# Tuning a minibinder against a phage tail assembly chaperone

The target is phage tail assembly chaperone protein E (or 41 or 14) from Rhodobacterales, possibly a single domain of it.

Target sequence: MDLPITISLKRPITVDGKTIDSLTFDEPTIGAQIDYAELEDELGLAEMRHALANAGASDTGPDGIPASVSMRVTQFWIEALAGLPKGAARGIKASDQMAVNTAVDAVLSVQAAGSDEAPEVGNESPAL

Starting 64-residue binder: SETNRKIKEAKETIRYLIRQLKANPGSAQSRWIFILLLPAINQLNFLLWLRKKEREASGGEDDD

Co-folded model of the target and the binder:
Amino acid sequence: MDLPITISLKRPITVDGKTIDSLTFDEPTIGAQIDYAELEDELGLAEMRHALANAGASDTGPDGIPASVSMRVTQFWIEALAGLPKGAARGIKASDQMAVNTAVDAVLSVQAAGSDEAPEVGNESPAL
Amino acid sequence: SETNRKIKEAKETIRYLIRQLKANPGSAQSRWIFILLLPAINQLNFLLWLRKKEREASGGEDDD
Repeated sequence: MDLPITISLKRPITVDGKTIDSLTFDEPTIGAQIDYAELEDELGLAEMRHALANAGASDTGPDGIPASVSMRVTQFWIEALAGLPKGAARGIKASDQMAVNTAVDAVLSVQAAGSDEAPEVGNESPAL
Repeated sequence: SETNRKIKEAKETIRYLIRQLKANPGSAQSRWIFILLLPAINQLNFLLWLRKKEREASGGEDDD
């Protein structure tokens, strides 16, 4: 995996009075990991995870996860991985959203595969 | 059709992650699976919105 990942914005955003025309996504800091743990508590993510894990065996849909939760967690990771202040990701335009989402997924996938806390995933593929 | 292909891929990813979540209940592995799952759900929702916008942009050929 090639980190960091730099994305050029088709629609620059304003952050603290400055124009930002690119975002650079890198591995999460310890501070980002702590902030995520606080977000987990705030949103009840562990409870949602356990409820989804314990649903019927044939249930492979994301029922029970509000769209607002998935959006807020995605916004958190955009800001944390790109080093942006809270709220700055709200300025990203739809035309840049695919590239930004792809970068976030790529960074988080590297972290999941290589984390000391992550189990060995071996040959498992997300595309199964 | 590019958007449709990405929608299919996103659905397959979500199904895979949910199966992994159910097969491996535990704090560390299941937590990371869920970390990956939430942005994947957001991506699917964005792609569905994008497809709707693309159909509207192609002339609004909605049938009654």

The site is mostly helical. It includes hydrophobic target residues such as L45, W77, M98 and L108, charged ones such as E40 and R49, and a loop around G56 to I65. The binder meets it with two helices, the second supplying most of the contacts.

All structures and binding effects here are computed, and would need confirming by experiment. Each step mutates the parent, the best design so far, and is compared with it.

## 1. F46H

F46H leaves the design a weaker predicted binder. In helix 2, F46 lies against target Q97 and M98, whereas histidine keeps only Q97. Binder N42 also loses its hydrogen bond to target T74. A smaller, polar ring is probably a poorer partner for methionine.

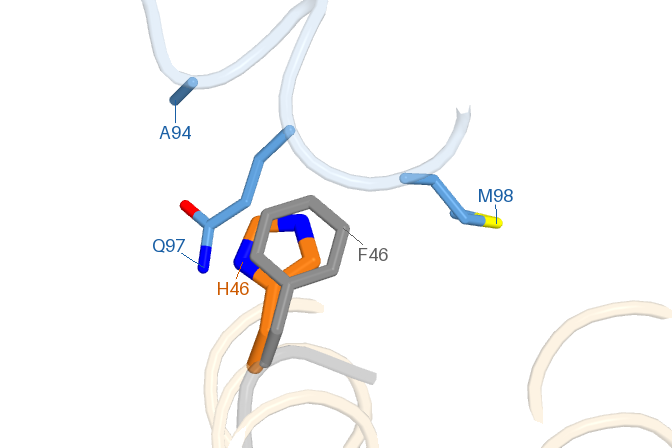
F46H, with the old side chain in gray, the new one in orange, and target A94, Q97 and M98 in blue. These views use one predicted model apiece and draw its polar contacts as dashes; a bond that most other predictions lack is treated as absent in the text.

## 2. I18V

For the I18V variant, predicted binding persists about unchanged. Isoleucine in helix 1 touches target loop residues G61 and P62; the shorter valine meets target L52 instead. One contact may compensate for the others. The parent keeps I18.

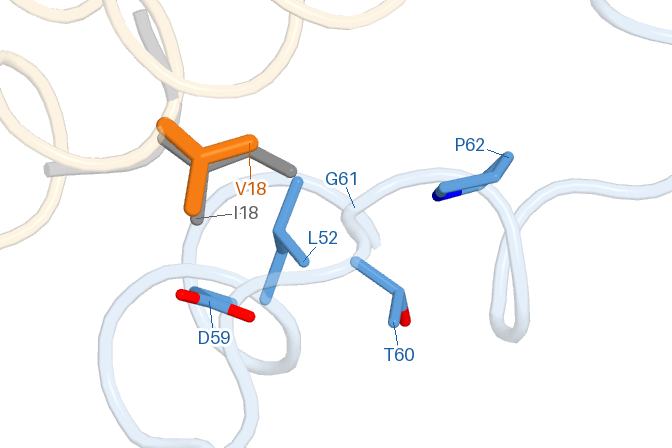
I18V beside target L52, G61 and P62.

## 3. K22E

K22E is predicted to render the binder far less potent. Both side chains touch target A53 from helix 1, but glutamate loses the hydrogen bond to the backbone of target G56. Lysine can donate to a backbone carbonyl and glutamate cannot, which, with the charge reversal, may explain the loss.

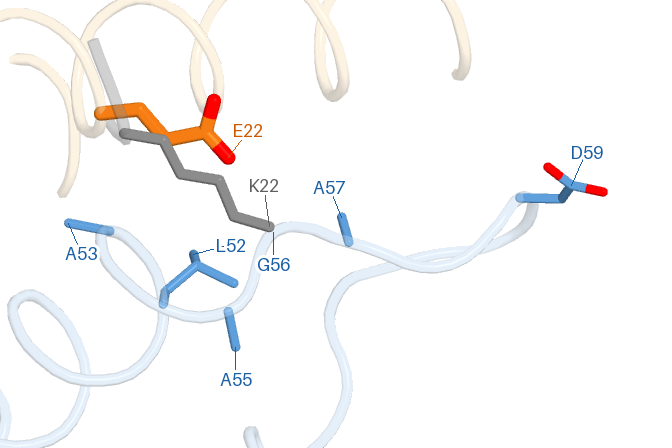
K22E beside target A53, G56 and D59.

## 4. K6H

K6H leaves the design a stronger predicted binder and is carried forward. Lysine and histidine both rest against target M98 from helix 1. A ring may fit methionine better, but the contacts alone do not explain the gain.

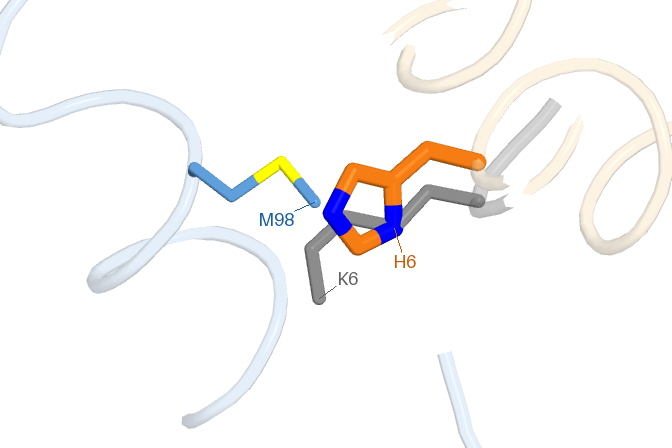
K6H beside target M98.

## 5. L17F

For the L17F variant, computed binding deteriorates. Neither side chain at this helix 1 position touches the target consistently, yet binder L21 loses target A53 and binder W49 loses target A94. The effect seems indirect, perhaps because the bulkier ring disturbs the binder's own packing.

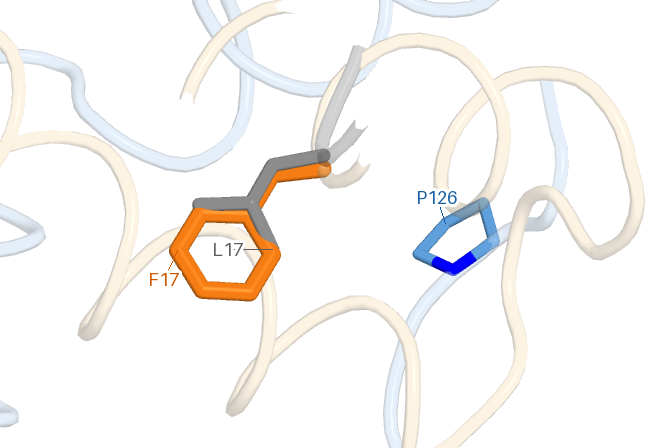
L17F with target P126.

## 6. T13R

T13R is predicted to render the binder more potent, and it joins the parent. Threonine in helix 1 has no lasting contact with the target. Arginine forms a salt bridge with target D105 and a hydrogen bond to target S109, which binder L36 now touches too. Its length and charge appear to recruit polar partners that threonine cannot reach.

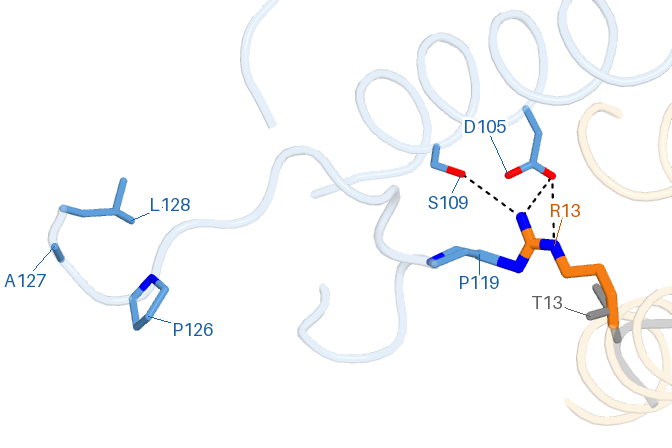
T13R beside target D105 and S109.

## 7. Y16F

Y16F leaves the design an about equally good binder in the model. In the parent, this helix 1 tyrosine has no stable target partner. Removing its hydroxyl brings a contact with target V121, near the end of the chain, but no evident benefit. Y16 stays.

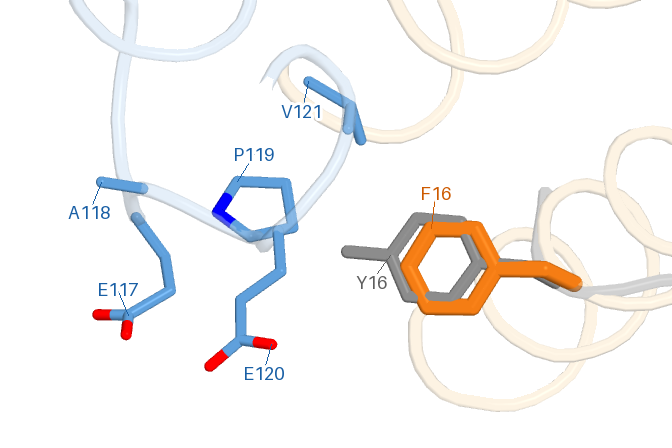
Y16F beside target E117 to V121.

## 8. P25A+A28K+Q43L

For the P25A+A28K+Q43L variant, predicted binding improves, and all three mutations are carried forward. In helix 2, Q43 hydrogen-bonds to target N101; leucine instead lies against target M98 and N101. Neighbouring binder N42 trades its hydrogen bond to target T74 for bonds to target Q97 and N101.

Loop position 25 only grazes the target before and after, and position 28 in helix 2 makes no lasting contact. Added hydrophobic contact at 43 is a plausible explanation, but the three mutations cannot be credited separately.

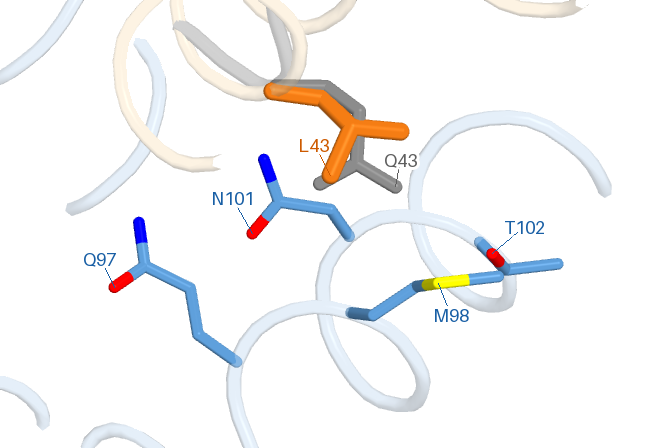
Q43L beside target Q97, M98 and N101.

## 9. L43M

L43M is expected to render the binder neither more nor less potent. Methionine covers target M98 and N101 as leucine does, while binder N42 switches back to target T74. Either hydrophobic side chain seems adequate, and the choice of partners for N42 seems to matter little. L43 stays.

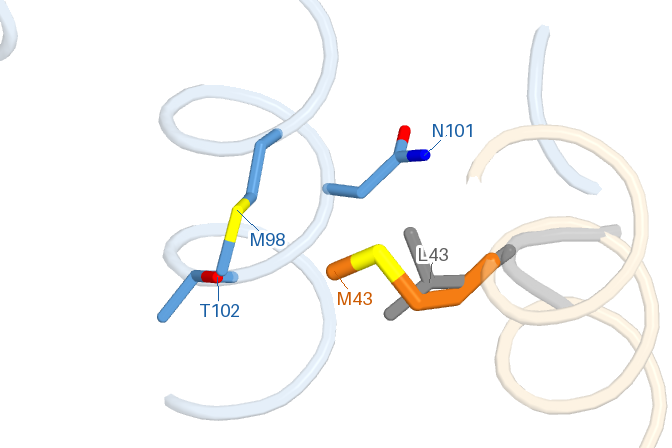
L43M beside target M98, N101 and T102.

## 10. L36V

L36V leaves predicted affinity about where it was. Leucine in helix 2 touches target L108 and S109, and valine retains only L108. A smaller aliphatic group apparently preserves the useful hydrophobic contact. The parent keeps L36.

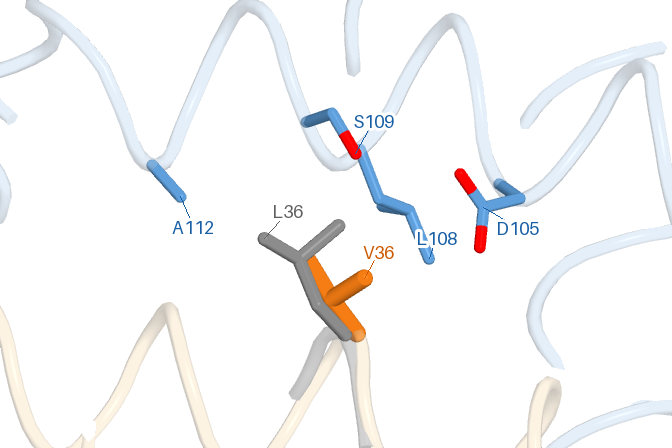
L36V beside target L108 and S109.

## 11. I14V+L36Y+L37V

For the I14V+L36Y+L37V variant, computed binding deteriorates sharply. Positions 14 in helix 1 and 37 in helix 2 only brush the target either way. Tyrosine at 36 gives up target S109, reaches target A112 and V121, and hydrogen-bonds to the backbone of target L108.

Elsewhere, binder L38 loses target I65 and binder N42 loses its bond to target Q97. The large ring may unsettle helix 2, or the valines may loosen the binder's core; this step cannot separate the two.

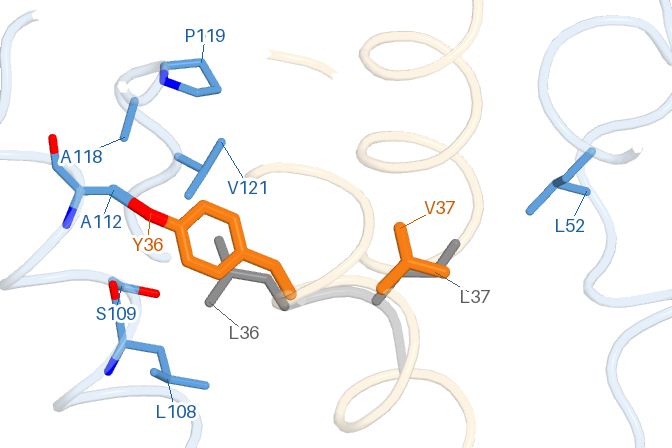
L36Y+L37V with target L52, L108, A112 and V121.

## 12. I41T

I41T renders the binder about as potent as before in the prediction. Isoleucine in helix 2 meets target P62 and S70. Threonine keeps S70, while binder L37 picks up target I65. A smaller, polar residue seems tolerable beside serine, though it is not adopted.

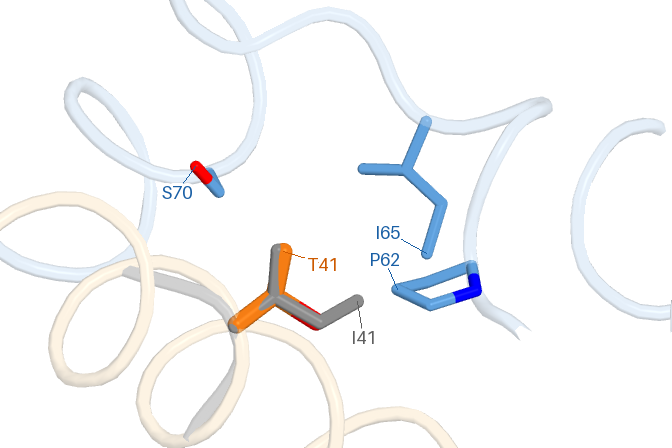
I41T beside target P62, I65 and S70.

## 13. S30G

S30G leaves the design a similarly good predicted binder. Early in helix 2, serine and glycine both merely skim target R49, so the side chain probably contributes little. S30 stays.

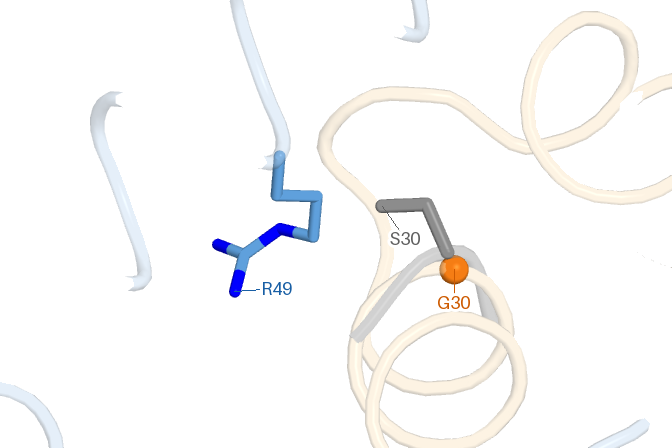
S30G beside target R49.

## 14. P39L

For the P39L variant, modelled binding holds roughly steady. Leucine keeps proline's contact with target V104 and adds target T74, but binder I35 loses target L108 and binder L38 loses target L45. Replacing a proline often stabilizes a helix; here the gains and losses along helix 2 may cancel. P39 stays.

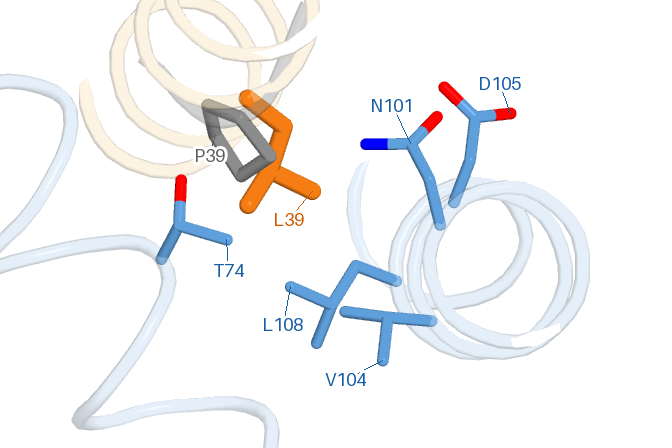
P39L beside target T74, V104 and L108.

## 15. L21H+R31E+N45D

L21H+R31E+N45D is predicted to render the binder less potent. In helix 1, histidine keeps leucine's contacts with target R49, L52 and A53 and adds a hydrogen bond to the R49 backbone. Binder position 45 in helix 2 remains at the fringe of the site.

R31, also in helix 2, lies against target Y36 and forms a salt bridge with target E40. Glutamate loses both and touches target R49 instead. Putting an acid near E40 is a likely cost, although it is not tested alone.

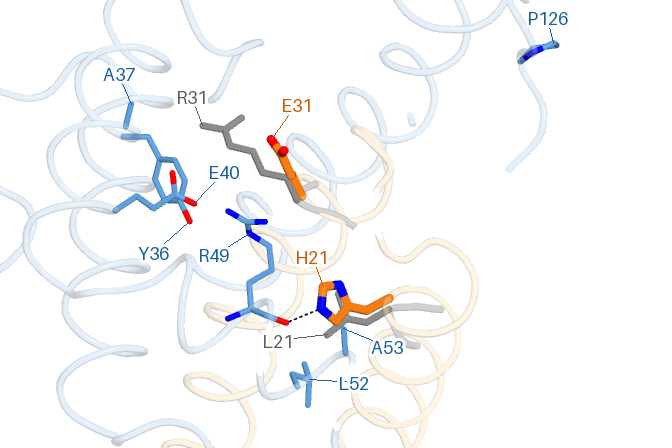
L21H+R31E with target Y36, E40, R49, L52 and A53.

## 16. L21D

L21D leaves the design a far weaker predicted binder. Aspartate forms a salt bridge with target R49 but gives up leucine's snug fit against target R49, L52 and A53. Binder K22 also loses its bond to the backbone of target G56. The new charge pair apparently cannot repay the lost hydrophobic contact and loosened hold on the loop.

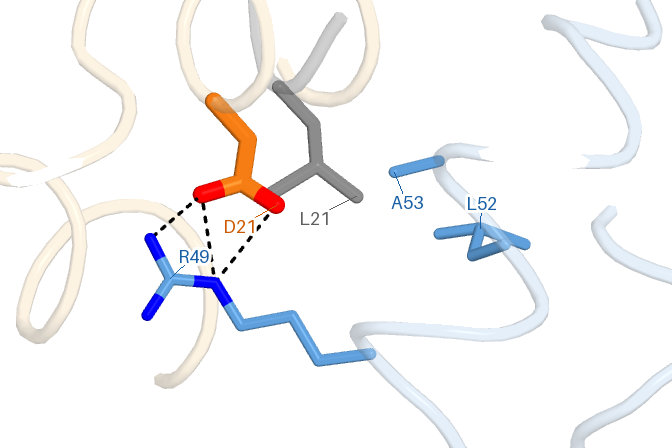
L21D beside target R49, L52 and A53.

## 17. L36F

For the L36F variant, predicted binding deteriorates. Phenylalanine keeps target L108 and S109 and extends to target D105, A112, V121 and G122. However, binder R13 loses its hydrogen bond to target S109, and binder L38 loses target I65, as in step 11. An aromatic ring here seems to disturb other contacts even while touching more of the target.

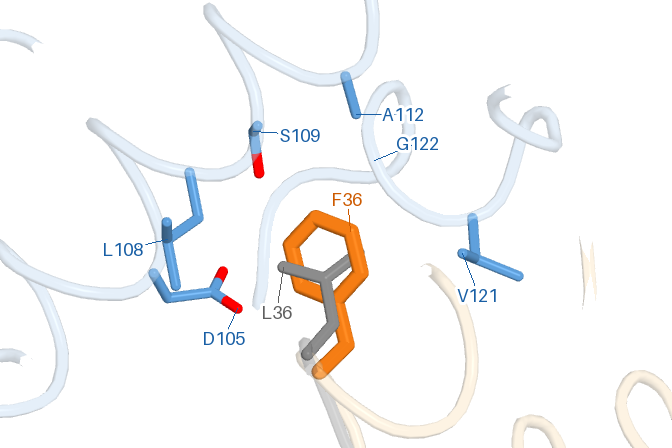
L36F beside target D105, L108, S109 and A112.

## 18. R13S+I14L+F34Y

R13S+I14L+F34Y is predicted to render the binder far less potent. Serine loses arginine's links to target D105 and S109. Position 14 goes from grazing target P62 to resting on target G56. In helix 2, F34 sits among target L45, M48, R49 and I65; tyrosine instead touches target L52 and hydrogen-bonds to the L45 backbone.

The whole binder shifts, and its L21 loses target R49 and L52. Step 6 suggests that removing arginine is costly, and a hydroxyl may suit the largely hydrophobic pocket poorly, but each mutation's share is unknown.

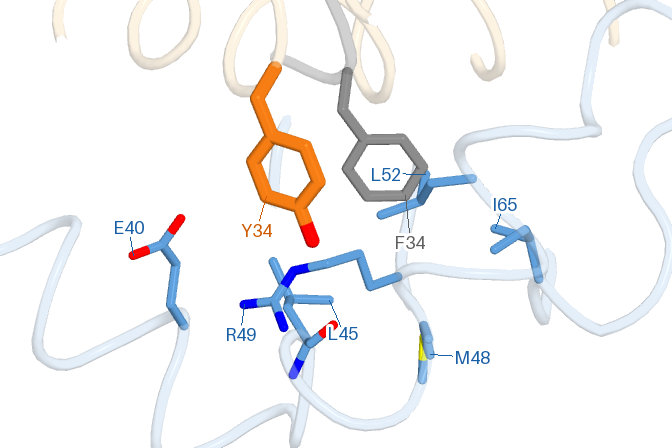
F34Y beside target L45, M48, R49, L52 and I65.

## What this target wants from a binder

The best design is the parent from step 8, carrying K6H+T13R+P25A+A28K+Q43L. It is predicted to bind far better than the start, and its interface is modelled with confidence.

Final sequence: SETNRHIKEAKERIRYLIRQLKANAGSKQSRWIFILLLPAINLLNFLLWLRKKEREASGGEDDD

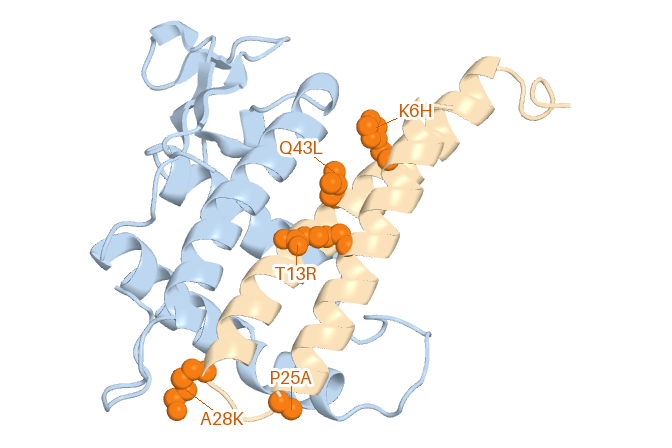
The final complex, with the target in pale blue, the binder in pale orange, and side chains that differ from the start as orange spheres.

The predictions favor a hydrophobic face on binder helix 2, where F34, I35 and L38 cover target L45, M48, I65, V73, W77 and L108. Around target Q97 and M98, they prefer phenylalanine to histidine at binder position 46 and histidine to lysine at 6, with leucine or methionine serving equally at 43. Leucine at 21 suits the patch at target L52 and A53.

Around this core they favor long, positively charged binder side chains: R13 for target D105 and S109, K22 for the backbone of target G56 and, less certainly, R31 for target E40. Binder positions 16, 18, 30, 39 and 41 each tolerate the substitution tried.

The predictions argue against acids at binder positions 21 and 22, phenylalanine at 17, and aromatic rings at 36, where leucine or valine suffices. On this surface, a new contact seems worth having only if the important existing ones survive.